# Nanobody variants against an NtrC family response regulator

A methionine near the end of a helix marked the site on the target, a DNA-binding NtrC family response regulator from Alphaproteobacteria. Around it lay nonpolar strand and loop residues, the rest of the helix, and the tail that followed. All structures and binding effects described here were computed, and only experiments could confirm them.

Target sequence: MVDAPLHGCRVLVIEDEFLLADELADALRDAGAMVLGPVGTVQHAIDLIRAEARIDCAVVDVNLGGEMVFPAAELLQTRGIPFFFTTGYDASALPPSFRTVLRCEKPVDLRRLQQAISAMHSDRPEGGTVMRVPTPNR

Starting nanobody (VHH): QLQLVESGGGLVQAGGSMRLSCAASGFADIFLMGWHRQAPGKQRELVAKIFAIWTRYDDSVKGRFTISRDNTKNTVYLQMNSLKVEDTAVYYCAASAMGPIGVEEYWGQGTQVTVSS

In silico complex, binder last:
Amino acid sequence: MVDAPLHGCRVLVIEDEFLLADELADALRDAGAMVLGPVGTVQHAIDLIRAEARIDCAVVDVNLGGEMVFPAAELLQTRGIPFFFTTGYDASALPPSFRTVLRCEKPVDLRRLQQAISAMHSDRPEGGTVMRVPTPNR
Amino acid sequence: QLQLVESGGGLVQAGGSMRLSCAASGFADIFLMGWHRQAPGKQRELVAKIFAIWTRYDDSVKGRFTISRDNTKNTVYLQMNSLKVEDTAVYYCAASAMGPIGVEEYWGQGTQVTVSS
Repeated sequence: MVDAPLHGCRVLVIEDEFLLADELADALRDAGAMVLGPVGTVQHAIDLIRAEARIDCAVVDVNLGGEMVFPAAELLQTRGIPFFFTTGYDASALPPSFRTVLRCEKPVDLRRLQQAISAMHSDRPEGGTVMRVPTPNR
Repeated sequence: QLQLVESGGGLVQAGGSMRLSCAASGFADIFLMGWHRQAPGKQRELVAKIFAIWTRYDDSVKGRFTISRDNTKNTVYLQMNSLKVEDTAVYYCAASAMGPIGVEEYWGQGTQVTVSS
């Protein structure tokens, strides 16, 4: 059993709120990830995405101080990098191409975020344990 | 009601093709869907998964299998081409959803795929 569930995972954090960005980075590092950034503007995010050879996934705030992250999110999509939004926005407020992307509502539950990244990154079922089984004929 | 409904399995000759479907109904927050398989005497292993538009494949199926999703439905497909006898297994649909206390993983009942030489 690995006690660092995100070991080897290179995670980009795009978040403009300094304290939240630090909390996300610290939590991800504690789980074994290598954190890229954090970056707090769309342009800094774009620059980092272009510069980094390998990004395994990204945690992306939709609103960066009044500027929408979508140009950076489009670049992530073009590079084939999966990502999650952290947002207070309803899914219907997102462009159609991003509506199937996981949204982690603020305030961010760091444990749930780590679990989502692990599920996406891992090749294995989560410990073979099912948290909830669909009930037949409901 | 919450259901994962698989279809499309069966018997096929080596070199042939088959398409699996998995429809998820009653779920609001599925962010990941995929297929795993389990051959007799072996551990269940990832075949393919899809997150939004992003896909990931086990190396043994890359280039032969394609996972896709209907963006208007929680339905995932696995197109299997150039099938080999070693692809014989029970194929399970899996879905991950964001629940109140964390990520919840759901499994279908499985569908048998048998590839004969």

Numbering is sequential along each chain and follows no antibody scheme. Each step made one replacement in the working design, meaning the best binder up to that point.

## 1. R56L

Predicted engagement of the target by the R56L variant waned. In CDR2, R56 had formed a salt bridge with target D123 and a hydrogen bond to the backbone of target H121. Leucine can make neither, which may explain why the variant could not be placed reliably. Arginine stayed.

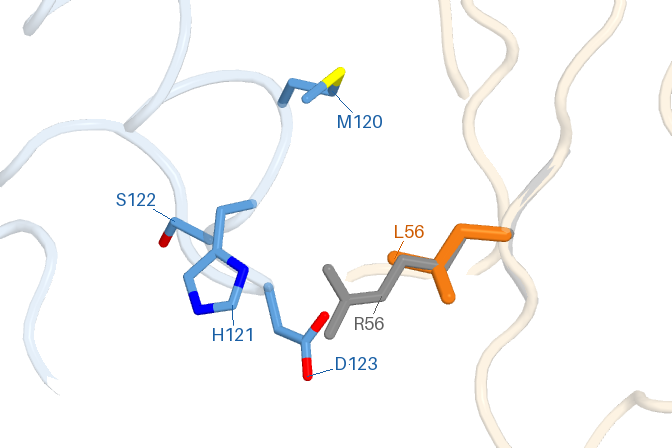
R56L laid onto the earlier design's pose, with the old side chain gray, the new one orange, and target M120, H121, S122 and D123 blue. These views use one predicted model apiece and draw its polar contacts as dashes; the description keeps to bonds found in a majority of the models.

## 2. F51M

The change was F51M, and the binder's modelled hold became tighter. This CDR2 phenylalanine had rested against target P82, F83, F84, L102 and M120, whereas methionine touched only P82 and M120. Binder W54 also traded packing on target G80 for M120. The shorter contact list did not explain the gain, though a flexible chain may have fitted this nonpolar patch more comfortably. F51M was carried forward.

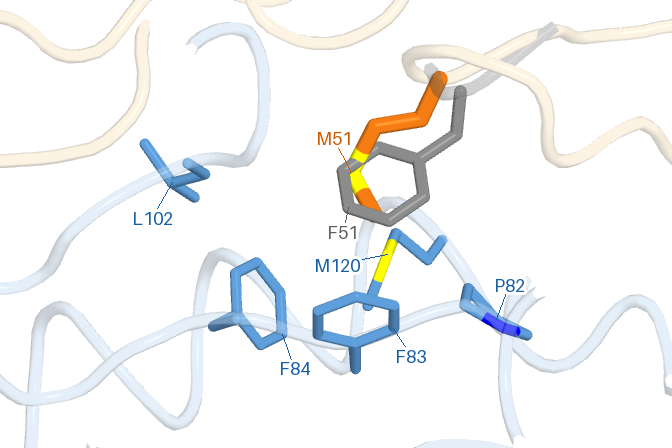
F51M with target P82, F83, F84, L102 and M120.

## 3. W54L

Computed affinity after W54L stood far below that of the working design. The CDR2 tryptophan had covered target P82 and M120 while hydrogen bonding to the backbone of G80. Leucine offers less surface and no side-chain donor, probably too little for this spot, and no dependable binding arrangement emerged. Tryptophan was retained.

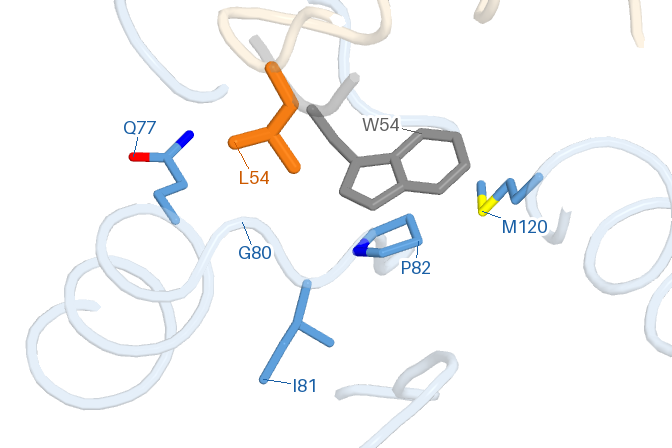
W54L with target Q77, G80, I81, P82 and M120.

## 4. S96H

With S96H, predicted engagement intensified. The CDR3 serine had only grazed target A119, but histidine packed against it, perhaps filling a gap beside the helix. The gain came despite lost contacts between binder H36 and target P125, and between binder Y106 and target P134. S96H joined F51M in the working design.

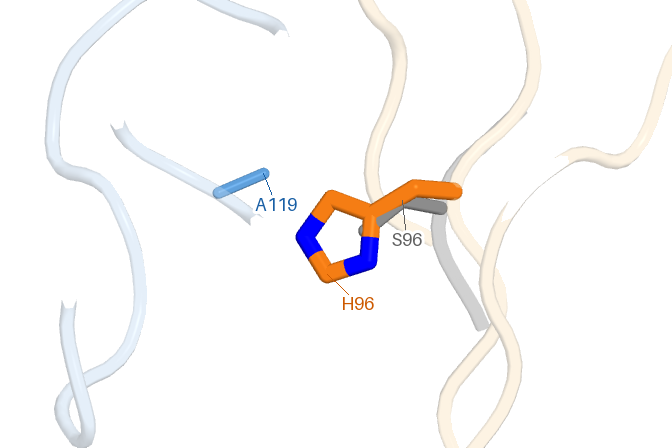
S96H beside target A119.

## 5. M98Q

The replacement M98Q left the computed hold far looser. In CDR3, methionine had lain against target L102 and R112. Glutamine hydrogen bonded to R112 but gave up that packing, and binder Q109 lost contact with target P136. The polar amide seemed a poor substitute for a nonpolar chain here, and M98 remained.

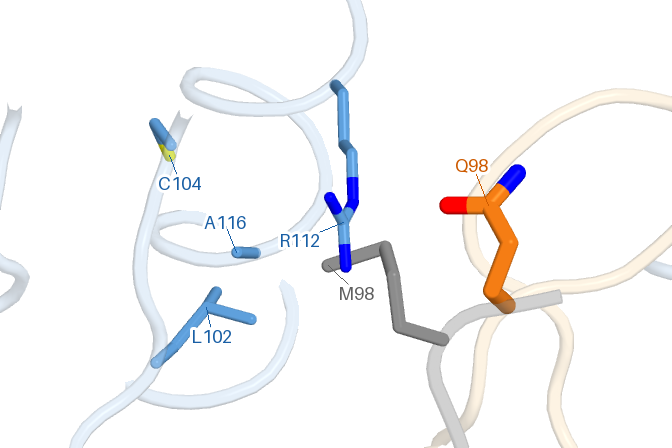
M98Q with target L102, C104, R112 and A116.

## 6. E105D

Predicted affinity after E105D fell below the working design's. The CDR3 glutamate had packed on target P125 and paired backbone to backbone with M131. The shorter aspartate instead contacted target G127 and made backbone bonds with V130 and R132. Binder V103 gained a backbone bond to target T129, while binder H96 lost its packing on target A119. The rearranged bonds to the tail apparently did not repay the lost packing, and E105 was kept.

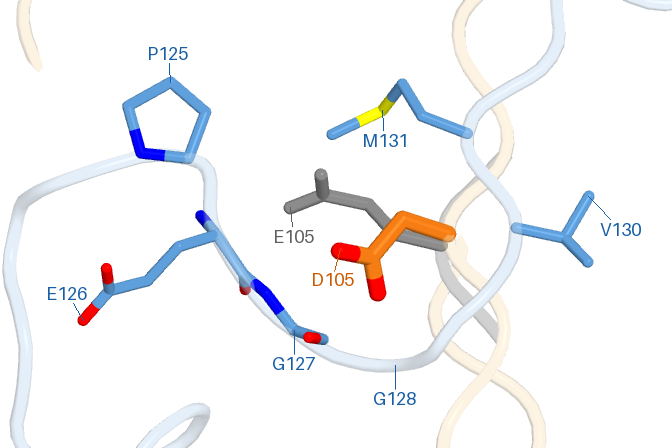
E105D with target P125, E126, G127, G128, V130 and M131.

## 7. K49F

Modelled engagement by the K49F variant waned sharply. This CDR2 lysine had hydrogen bonded to the backbone of target A119, M120 and S122, at a helix end where exposed carbonyls typically welcome a positive amine. Phenylalanine cannot supply those bonds, and the variant had no convincing position on the target. Lysine stayed.

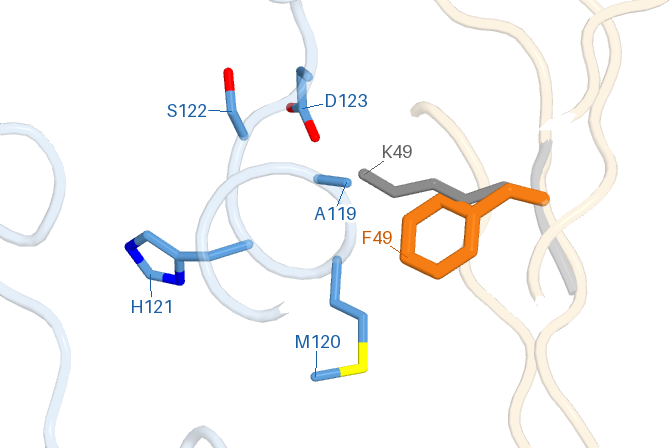
K49F laid onto the earlier design's pose, with target A119 through D123.

## 8. I53V

The change I53V made the predicted hold neither appreciably tighter nor looser. The CDR2 isoleucine had leaned on target Q77, which the shorter valine scarcely reached, suggesting that this contact contributed little. The working design kept I53.

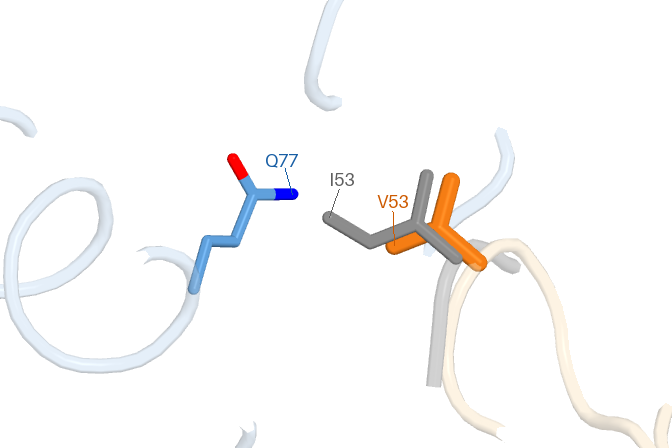
I53V beside target Q77.

## 9. G102N

Computed affinity after G102N stood above that of the working design. The CDR3 glycine had merely brushed target R112 and Q115. Asparagine hydrogen bonded to target R111 and Q115 and packed against Q115, while binder K49 gained a salt bridge with target D123. An amide, able both to donate and to accept hydrogen bonds, probably suited this polar stretch of helix. G102N was carried forward.

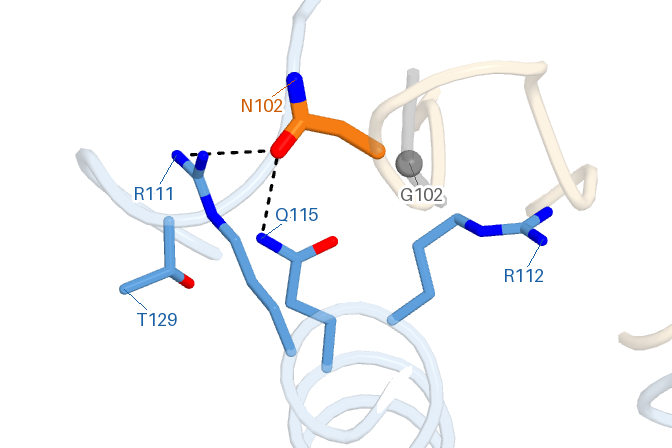
G102N with target R111, R112, Q115 and T129.

## 10. F31Y

Engagement by the F31Y variant was predicted to wane. In CDR1, tyrosine kept phenylalanine's contacts with target L102 and A116 and added F84, so the contacts alone did not explain the decline. Burying a hydroxyl among nonpolar residues may have carried a cost. F31 remained.

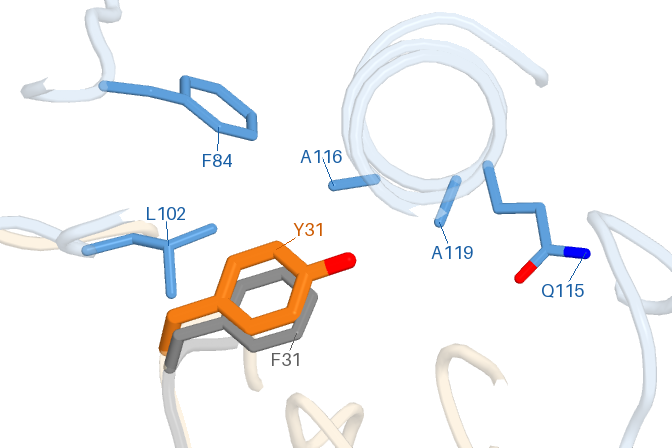
F31Y with target F84, L102, Q115, A116 and A119.

## 11. K49T

With K49T, the binder's modelled hold became far looser. The CDR2 lysine had by now combined its bonds to the backbone of target A119, M120 and S122 with the salt bridge to D123. Threonine is polar but short and uncharged, and its variant could not be positioned with confidence. Together with K49F, this suggested a need for both reach and charge. K49 was retained.

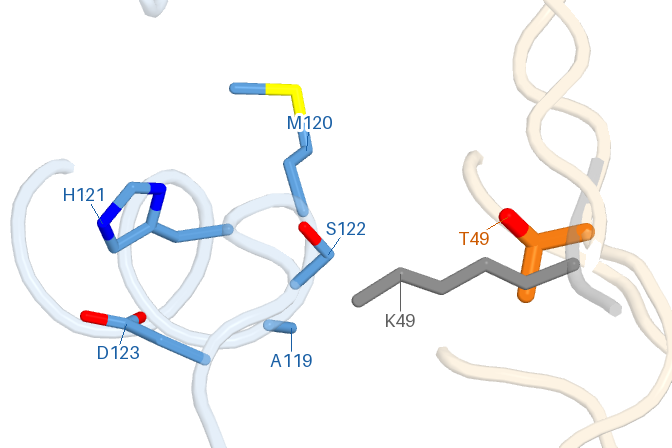
K49T with target A119, M120, H121, S122 and D123.

## 12. I101E

Expected affinity after I101E stood about level with the working design's. The CDR3 isoleucine had made only glancing contact with target D109 and R112. Glutamate bonded to target R111 through its own backbone, which requires no particular side chain, so the position appeared tolerant. I101 stayed.

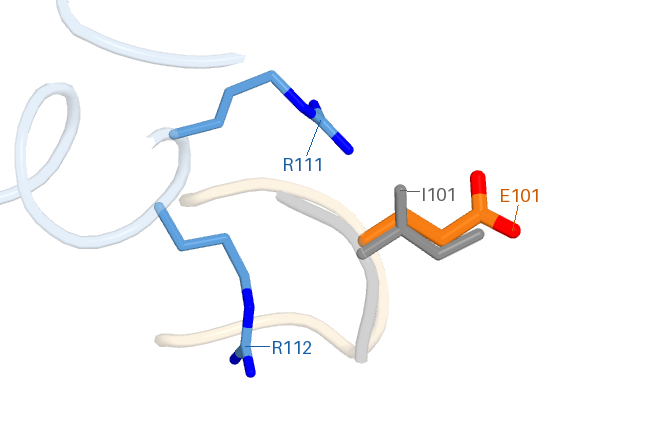
I101E beside target R111 and R112.

## 13. L32F

Predicted engagement dropped steeply with L32F. The CDR1 leucine had sat against target A119, and the variant yielded no trustworthy arrangement of the complex. A larger, rigid ring may not have had room so close to the helix. Leucine was kept.

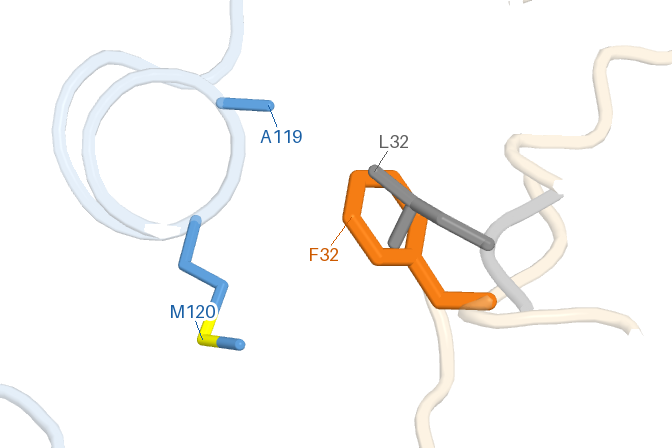
L32F beside target A119 and M120.

## 14. M51L

The replacement M51L loosened the computed hold. In the working design, this CDR2 methionine reached target P82, F84 and M120, while leucine touched only M120. Methionine had now outranked both an aromatic and a branched residue, consistent with a patch that preferred a slender, flexible chain. M51 remained.

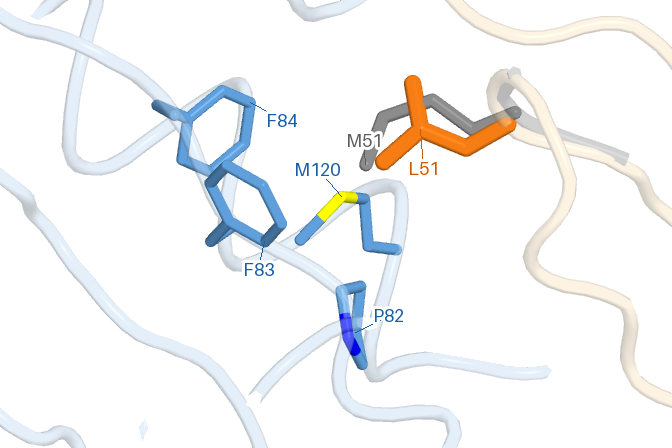
M51L with target P82, F83, F84 and M120.

## 15. V103I

Modelled affinity after V103I lay below that of the working design. At this CDR3 position, both residues bonded through their backbone to target Q115 and packed on Q115 and A116, but isoleucine lost valine's contact with target V130. Its extra carbon may have disturbed the fit between helix and tail. Valine stayed.

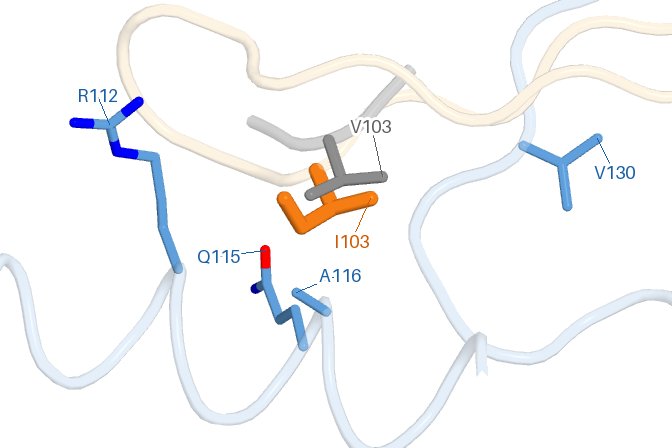
V103I with target R112, Q115, A116 and V130.

## 16. E104W

Computed engagement by the E104W variant waned. The CDR3 glutamate had no consistent partner on the target. Tryptophan found one in target V133, but the salt bridge between binder K49 and target D123 disappeared. That loss may have outweighed the new packing on the tail, and E104 was retained.

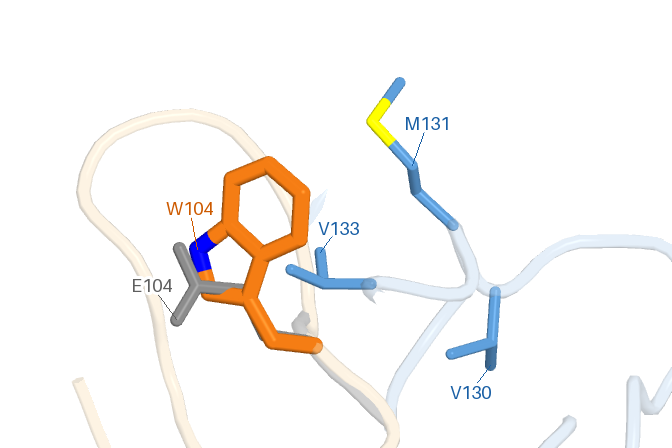
E104W with target V130, M131 and V133.

## 17. M98E

The change was M98E, and the predicted hold became far looser. In CDR3, glutamate kept methionine's contact with target L102 and replaced its packing on R112 with a salt bridge. Binder L32 and R56 gained contacts with target M120, and binder P100 gained a backbone bond to target R112. However, binder K49 lost its salt bridge to target D123, and binder A52 lost contact with target T100. As with glutamine, a polar group seemed costly here even when it found a partner. M98 stayed.

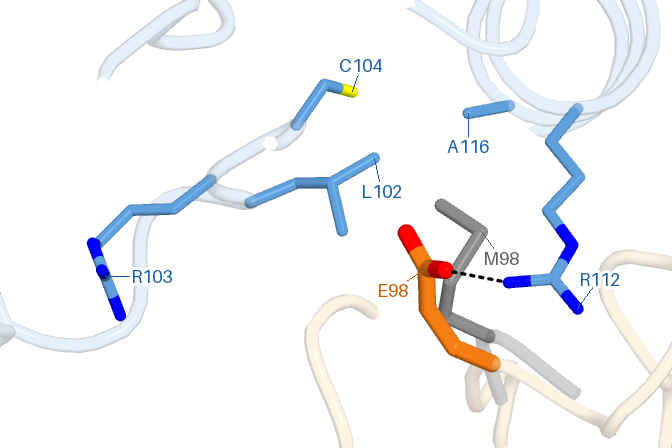
M98E with target L102, R103, C104, R112 and A116.

## The resulting design

The best design in the series carried F51M, S96H and G102N. Its predicted binding ranked far above that of the start, and its interface was modelled with confidence.

Final sequence: QLQLVESGGGLVQAGGSMRLSCAASGFADIFLMGWHRQAPGKQRELVAKIMAIWTRYDDSVKGRFTISRDNTKNTVYLQMNSLKVEDTAVYYCAAHAMGPINVEEYWGQGTQVTVSS

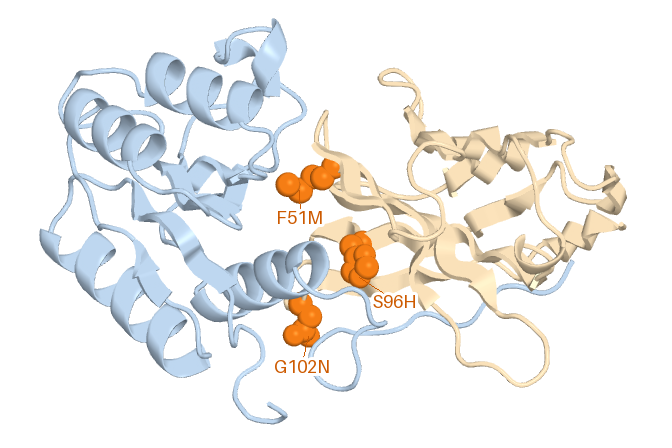
The whole final complex, with the target pale blue, the binder pale orange, and the side chains that differ from the start as orange spheres.

## What this target wanted from a binder

The predictions favored closely fitted nonpolar side chains across the target's strand and helix surface. Binder M51 lay on target P82, F84 and M120, binder F31 on L102 and A116, binder L32 on A119, and binder M98 on L102 and R112. Binder V103 fitted against target Q115, A116 and V130, and histidine at binder position 96 reached target A119 better than serine did.

Around that surface, they favored well-placed hydrogen bond donors. These were the positively charged binder K49 and R56 near the helix end and target D123, binder W54 over target P82 and the backbone of G80, and binder N102 facing target R111 and Q115. Binder positions 53 and 101 each tolerated the one alternative tried.

The predictions weighed most heavily against giving up binder K49 or W54, enlarging L32 to phenylalanine, or making M98 polar. They also disfavored leucine at binder positions 51 and 56, a hydroxyl at 31, extra bulk at 103 or 104, and a shorter acid at 105. Several of those variants gained contacts and still ranked lower, so a new contact alone was a poor guide to predicted affinity.